# Nanobody swaps at the surface of a *Candidatus* Marinimicrobia transcriptional regulator

Target, a transcriptional regulator from *Candidatus* Marinimicrobia (possibly a single domain of it): MKQPRLHPEILTVLSNYSNRTELEDFLLDLLTPNEIVEIGNRWELIKLLVDGVPQRVIAKQLGISLGKISRGARELKYGHDGFKKALQFILTQSKTNPA

Starting nanobody, numbered sequentially along its chain: QVQLVESGGGLVQPGRSLRLSCAASGYIGNIYLQAWYRQAPGKQRELVASITDSGSANYADSVKGRFTISRDNGKNTVYLQMNSLKPEDTAVYYCNVNISKYWGQGTQVTVSS

Backbone model:
Amino acid sequence: MKQPRLHPEILTVLSNYSNRTELEDFLLDLLTPNEIVEIGNRWELIKLLVDGVPQRVIAKQLGISLGKISRGARELKYGHDGFKKALQFILTQSKTNPA
Amino acid sequence: QVQLVESGGGLVQPGRSLRLSCAASGYIGNIYLQAWYRQAPGKQRELVASITDSGSANYADSVKGRFTISRDNGKNTVYLQMNSLKPEDTAVYYCNVNISKYWGQGTQVTVSS
């Protein structure tokens, strides 16, 4: 299967929000509750992988499959660099130690 | 046991430059993100600069255009080139690898006439 692409209008909309409440409203309308949980879990597992937490510990901590964690590790190393740049952004917004 | 060791700090006059280095004493594993933080007396520790394993760098607004983060070919050493130093840059500078995983002991930078 070829790599899927996001609809260009969705990218335009997402990149134009400056109000967090409006952005969240849009995402809550767009995504199912299950998808909302999955996005959160994926962000958390990426942070744990960068911190070097063993994959089986991540699986227990987040209650997710080793397959999802392994896929996350692949994207972190071989993906589009998007997770690492997002981590840079979050760390730059913090005025204290990362927690 | 891996330790991060900072070096290159010191006392300098305003307008001068310093180059900080941070090296690991052993195997770190996968390095995804390297960073420099600083903490001035009476202030919260703040992120100064970060660099991804692909070379993408980010900077705090207060240091943009004056500081440059870089890494060596082996990628075990990260540098912070600090130009046009100001008294406000006075702080202990800390090296960090992979968010909370590895931290250095810090090196003092003092900018004072």

All structures and binding outcomes reported here were predicted by computation, and none was measured.

## CDR1 and CDR2 near the target's Gln88

In terms of predicted binding, the mutant carrying L33Y in CDR1 and Y59D in CDR2 was a step backward from the starting design. The binder's Leu33 had rested against the target's Gln88 and Leu91, while its Tyr59 only grazed the target's Thr92. The mutant could not be placed reliably, so its contacts were unknown. Either the larger ring at 33 or the new charge at 59 could have been responsible.

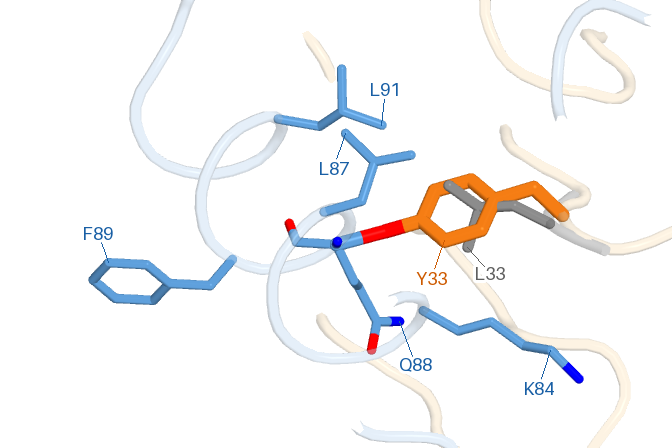
The L33Y swap, with the old side chain in gray, the new one in orange, and target residues including Leu87, Gln88 and Leu91 in blue. These views use one predicted model apiece and draw its polar contacts as dashes; some don't hold up in repeat predictions, and the text doesn't count them.

Following L33W and the CDR2 swap S54D, the binder was predicted to bind more weakly. Again no dependable pose emerged. Tryptophan may have been too bulky for the space that Leu33 occupied. The binder's Ser54 had also hydrogen-bonded to the target's Asp81, and an aspartate there would bring like charges together. The starting design remained the running best.

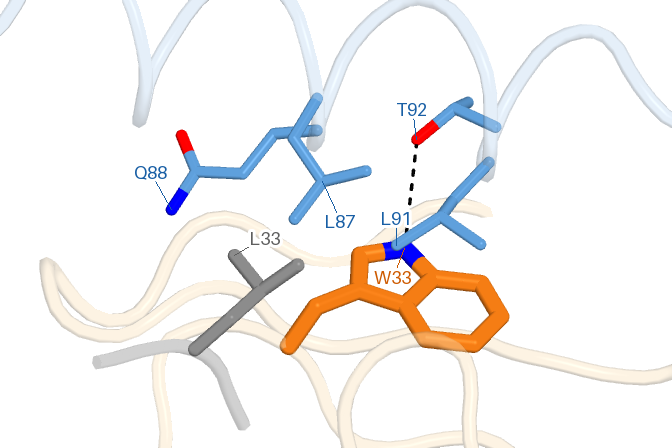
The L33W swap with the target's Leu87, Gln88, Leu91 and Thr92.

The CDR2 swap N58D left predicted affinity about where it was. Like the asparagine it replaced, Asp58 lay against the target's Gln88, and it added a hydrogen bond to the target's Thr92. Elsewhere, the binder's framework Gln44 lost contact with the target's Thr96. The extra hydrogen bond brought no net benefit, and the swap was not kept.

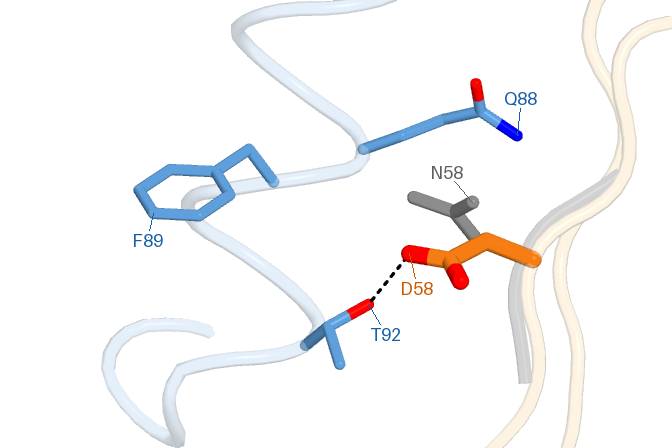
The N58D swap with the target's Gln88, Phe89 and Thr92.

## CDR3 position 99

The next mutant, I99L, improved binding in the predictions. The binder's Ile99 had contacted the target's Val50, Leu87 and Pro98. Leu99 lay against the target's Lys47 and Leu87 and formed a backbone hydrogen bond to its Asp51. The binder also lost the Gln44 contact with the target's Thr96 and a hydrogen bond from Ser100 to Asp51. Leucine branches farther from the backbone than isoleucine, which may have let the loop settle better while keeping a hydrophobic side chain on Leu87. This mutant became the running best.

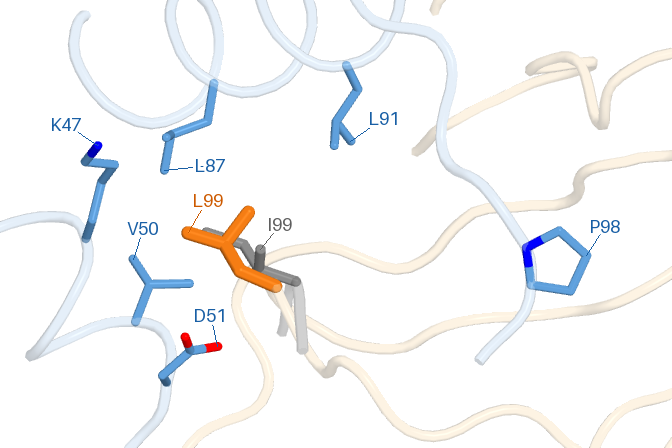
The I99L swap with target residues including Lys47, Val50, Asp51 and Leu87.

## The CDR2 face and CDR1 position 32

For predicted binding, S56A in CDR2 was neither a gain nor a loss relative to the running best. The binder's Ser56 had hydrogen-bonded to the target's Gln88 through its backbone, and Ala56 did the same. The serine hydroxyl therefore appeared to contribute little. The swap was not carried forward.

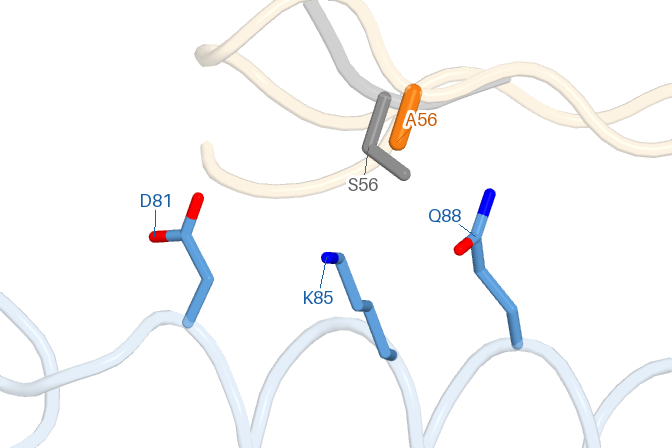
The S56A swap with the target's Asp81, Lys85 and Gln88.

With the CDR2 swaps I51M and S56L, the binder was expected to hold the target more weakly. Its Met51, like Ile51, made only marginal contact with the target's Gln88. Leu56 kept the backbone hydrogen bond to Gln88 and additionally reached the target's Lys85, so the contacts did not explain the decline. Position 51 usually faces into the nanobody fold, and a change there might have disturbed the loop, but the two swaps were not separated.

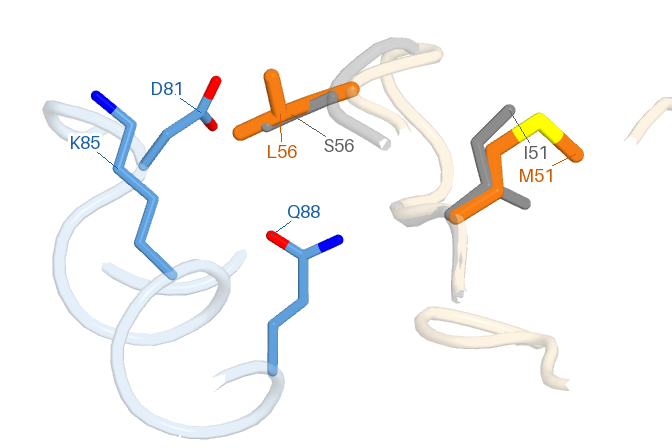
The S56L and I51M swaps with the target's Asp81, Lys85 and Gln88.

The CDR1 swap Y32A greatly weakened predicted affinity. The binder's Tyr32 had covered the target's Val50 and Leu76, both hydrophobic residues in helices. With only a methyl group left at this position, the binder no longer adopted a credible pose. Because this was a single swap, it suggested that the ring was a principal anchor of the interface.

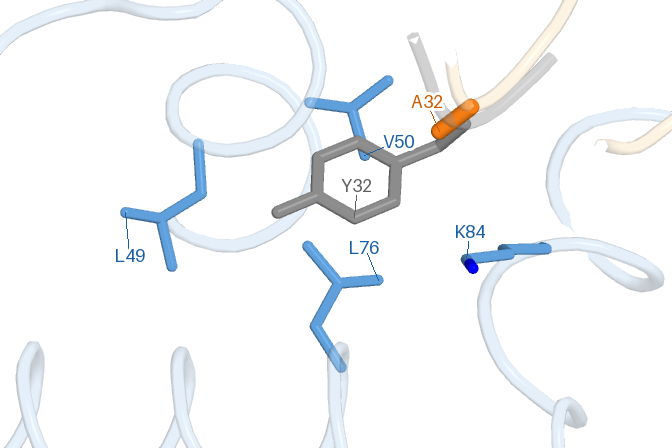
The Y32A swap with the target's Leu49, Val50, Leu76 and Lys84.

Another CDR2 mutant, T52S, left computed binding essentially alone. The binder's Thr52 had contacted the target's Lys84 and Gln88, whereas Ser52, which lacks the methyl group, contacted only Lys84. The contact with Gln88 from this position thus seemed dispensable. The running best retained threonine.

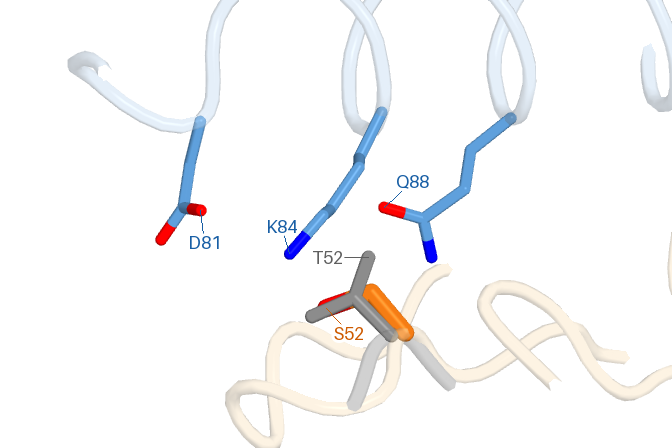
The T52S swap with the target's Asp81, Lys84 and Gln88.

In terms of modelled binding, A57T with N58L, both in CDR2, was about level with the running best. The binder's position 57 stayed at the fringe of the target's Gln88. Leu58 maintained the contact with Gln88 and extended to the target's Thr92, while the binder's Leu99 lost its backbone hydrogen bond to the target's Asp51. Together with N58D, this suggested that position 58 accepted polar, charged or hydrophobic side chains of similar size. Neither swap was kept.

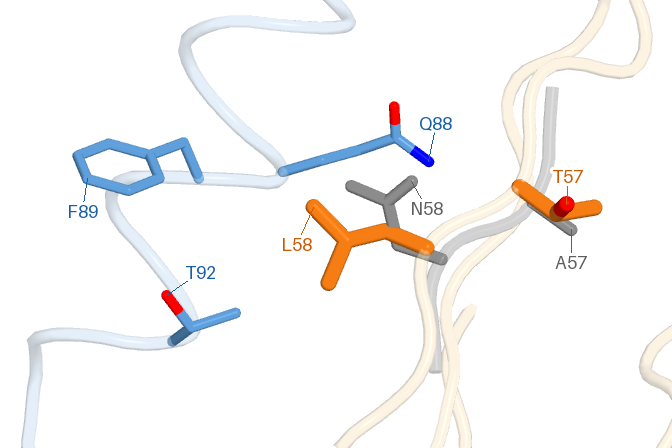
The N58L and A57T swaps with the target's Gln88, Phe89 and Thr92.

## CDR3 and the flanking loops

After N30Q in CDR1 and L99I in CDR3, predicted binding was weaker. The binder's Asn30 had only brushed the target's Val50, and Gln30 made no persistent contact. The restored Ile99 touched the target's Lys47 but lacked both the contact with Leu87 and the backbone hydrogen bond to Asp51. This agreed with the earlier preference for leucine, although a contribution from N30Q could not be excluded.

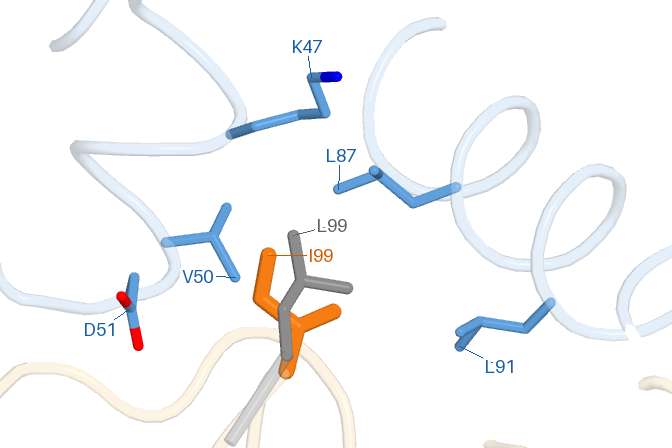
The L99I swap with the target's Lys47, Val50, Asp51, Leu87 and Leu91.

The single swap L99S lowered predicted affinity. The binder's Ser99 had only a glancing contact with the target's Leu91, and the interactions that Leu99 had made with the target's Lys47, Leu87 and Asp51 were gone. A small polar side chain probably could not fill this largely hydrophobic site. The loss of even the backbone hydrogen bond suggested that leucine also helped position the loop. Leu99 stayed in the running best.

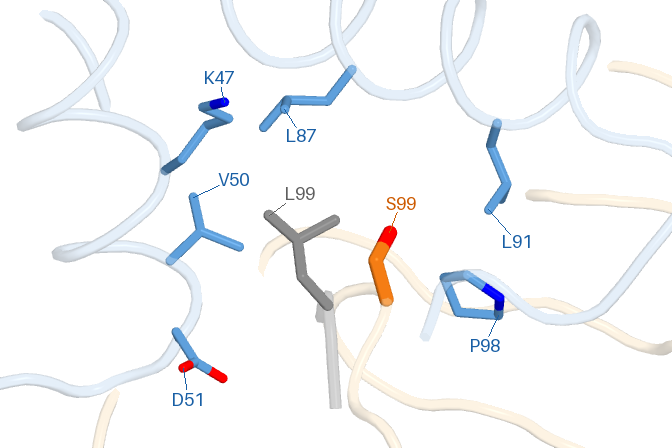
The L99S swap with target residues including Lys47, Asp51, Leu87 and Leu91.

The CDR2 pair S54L and A57Y worsened predicted binding by a large margin. No reliable complex was obtained. Leucine at the binder's position 54 could not reproduce the serine hydroxyl's hydrogen bond to the target's Asp81. Tyrosine added considerable bulk where Ala57 had scarcely reached the target's Gln88. Both mutants that replaced Ser54 had now fared poorly, but each carried a second swap.

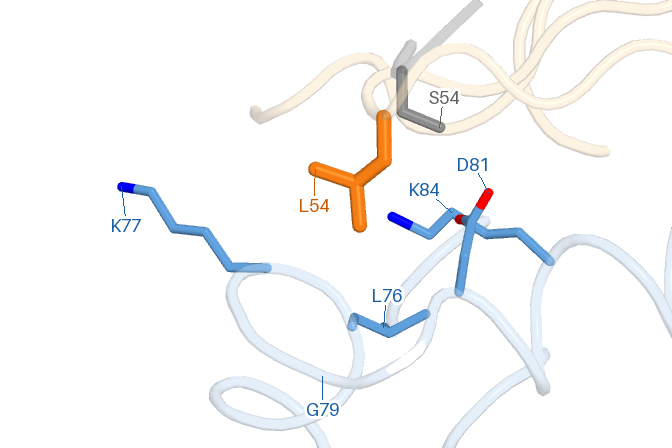
The S54L swap with target residues including Lys77, Asp81 and Lys84.

In terms of predicted binding, I51P in CDR2 with S100Y in CDR3 was a large step backward from the running best. The binder's Ile51 and Ser100 had made only light contact with the target's Gln88 and Asp51, respectively, yet the mutant's placement on the target was uncertain. Proline lacks a backbone NH and may have disrupted the strand leading into CDR2. Alternatively, tyrosine may have crowded CDR3.

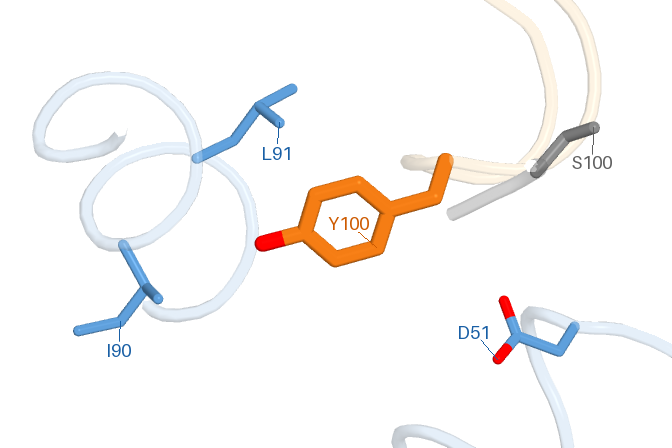
The S100Y swap with the target's Asp51, Ile90 and Leu91.

## Contacts around the target's Val50 and Lys84

Following Y32W in CDR1, the binder was predicted to bind more weakly. Its Trp32 kept contact with the target's Val50 but left Leu76 for Lys84 and Leu87, and the pose shifted. The binder's framework Tyr37 gained a hydrogen bond to the backbone of the target's Thr92 and a contact with Lys95, and the binder's Ser56 reached the target's Lys85.

Against this, the binder's Leu47 lost the target's Leu91, its Thr52 lost the target's Lys84, and its Asn98 lost a hydrogen bond to the backbone of the target's Val50. The larger ring apparently could not be accommodated without moving the binder. Tyrosine, which had outperformed both a smaller and a larger residue, was retained.

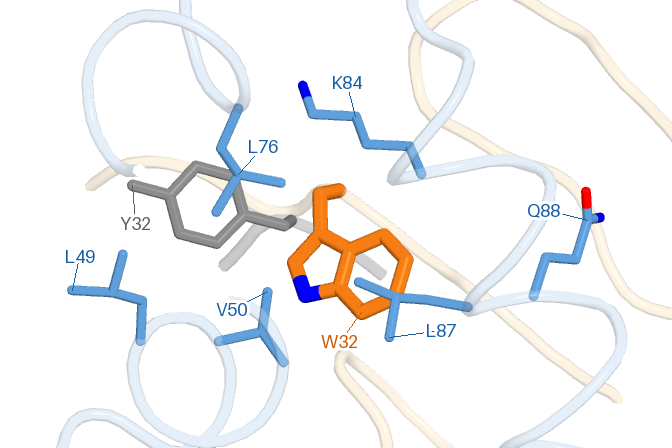
The Y32W swap with target residues including Val50, Leu76, Lys84 and Leu87.

Combining T52S with S56N in CDR2 raised predicted affinity. As before, the binder's Ser52 kept the target's Lys84 and gave up Gln88. Asn56 preserved the backbone hydrogen bond to Gln88, added a side-chain hydrogen bond to it, and lay against the target's Lys85. Since T52S alone had been neutral, the gain most plausibly came from Asn56. Its amide could pair with the glutamine in a way that alanine and leucine could not, and it reaches farther than serine. Both swaps entered the running best.

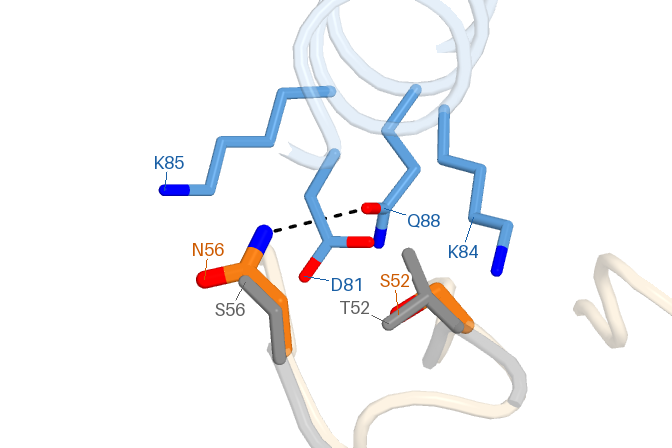
The S56N and T52S swaps with the target's Asp81, Lys84, Lys85 and Gln88.

The mutant with I51L in CDR2 and K101I in CDR3 worsened binding in the predictions. The binder's Leu51 remained peripheral to the target's Gln88. Its Lys101 had only skimmed the target's Ala99, and Ile101 had no consistent partner. These small contact changes did not account for the result. All mutants that replaced Ile51 had fared worse, though none changed it alone, and this pair was also dropped.

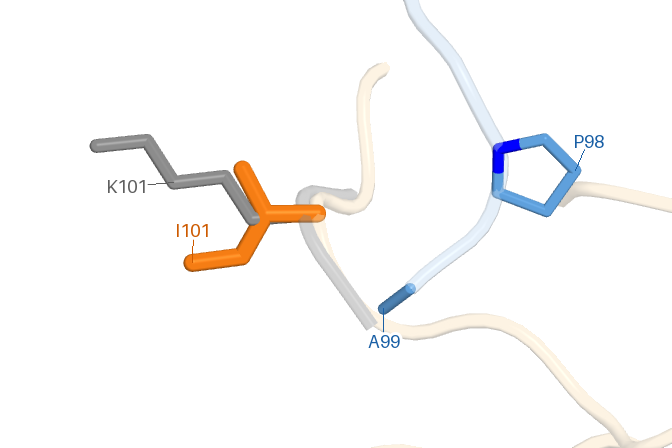
The K101I swap with the target's Pro98 and Ala99.

In terms of predicted binding, the CDR3 pair N98G and S100E was an improvement over the running best. The binder's Asn98 had lain against the target's Val50 and hydrogen-bonded to its backbone, whereas Gly98 only grazed Val50 and Asp51. Ser100 had made a backbone hydrogen bond to the target's Asp51, whereas Glu100 lightly touched the target's Leu91 and Ser94. The binder's Leu99 also lost some packing against Asp51.

The new interactions appeared in other loops. The binder's Tyr27 hydrogen-bonded to the backbone of the target's Gly52, its Leu33 reached the target's Val50, and its Ser54 hydrogen-bonded to the target's Lys84. A smaller, more flexible residue at 98 may have let CDR1 move closer, but neither swap was tested alone. Both were carried forward.

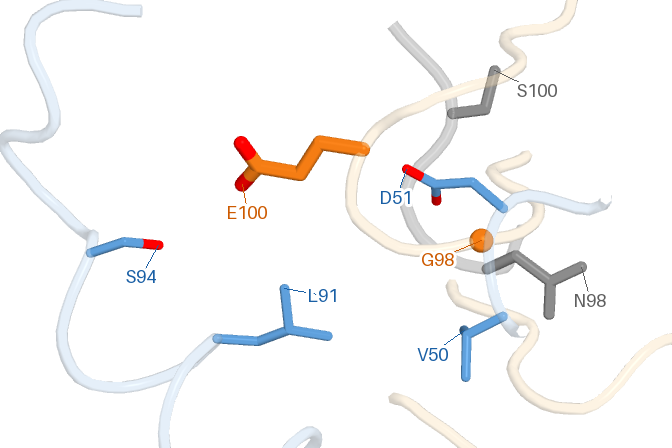
The S100E and N98G swaps with the target's Val50, Asp51, Leu91 and Ser94.

## The complete interface

The best design overall carried T52S, S56N, N98G, I99L and S100E. It was predicted to bind far better than the starting nanobody, although its modelled interface was only moderately certain.

Final sequence: QVQLVESGGGLVQPGRSLRLSCAASGYIGNIYLQAWYRQAPGKQRELVASISDSGNANYADSVKGRFTISRDNGKNTVYLQMNSLKPEDTAVYYCNVGLEKYWGQGTQVTVSS

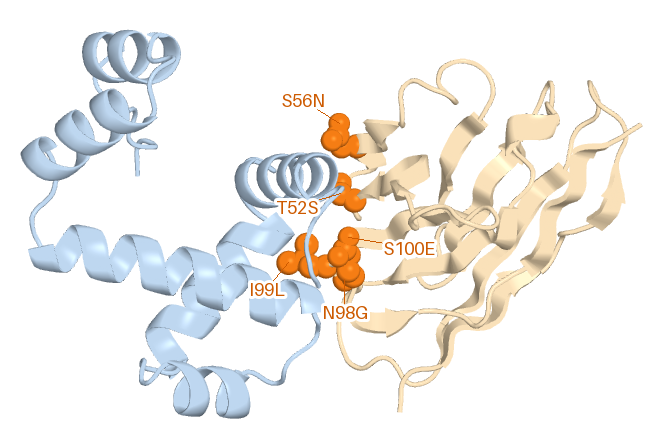
The whole final complex, with the target in pale blue, the binder in pale orange, and side chains that differ from the start as orange spheres.

The predictions favored well-fitted hydrophobic side chains on the target's helices. The binder's Tyr32 covered the target's Val50, Leu76 and Lys77, and its Leu99 lay against the target's Lys47, Val50, Leu87 and Leu91 with a backbone hydrogen bond to Asp51. The binder's Leu33 and framework Leu47 extended this surface over the target's Leu87, Gln88, Leu91 and Thr92, while Tyr27 hydrogen-bonded to the backbone of the target's Val50 and Gly52.

In CDR2, the predictions favored compact polar residues. The binder's Ser50 and Asn56 hydrogen-bonded to the target's Gln88, Asp53 formed a salt bridge with the target's Lys84, and Ser54 bonded to both Asp81 and Lys84. Of these, only position 56 had its contribution separated from other swaps. Positions 52 and 58 tolerated modest changes, and Gly98 with Glu100 was favored as a pair.

The predictions most clearly disfavored alanine or tryptophan at the binder's position 32, and serine or isoleucine in place of Leu99. On weaker evidence from paired swaps, they also argued against large aromatics at 33, 57 or 100, an acidic or hydrophobic residue at 54, and replacement of Ile51.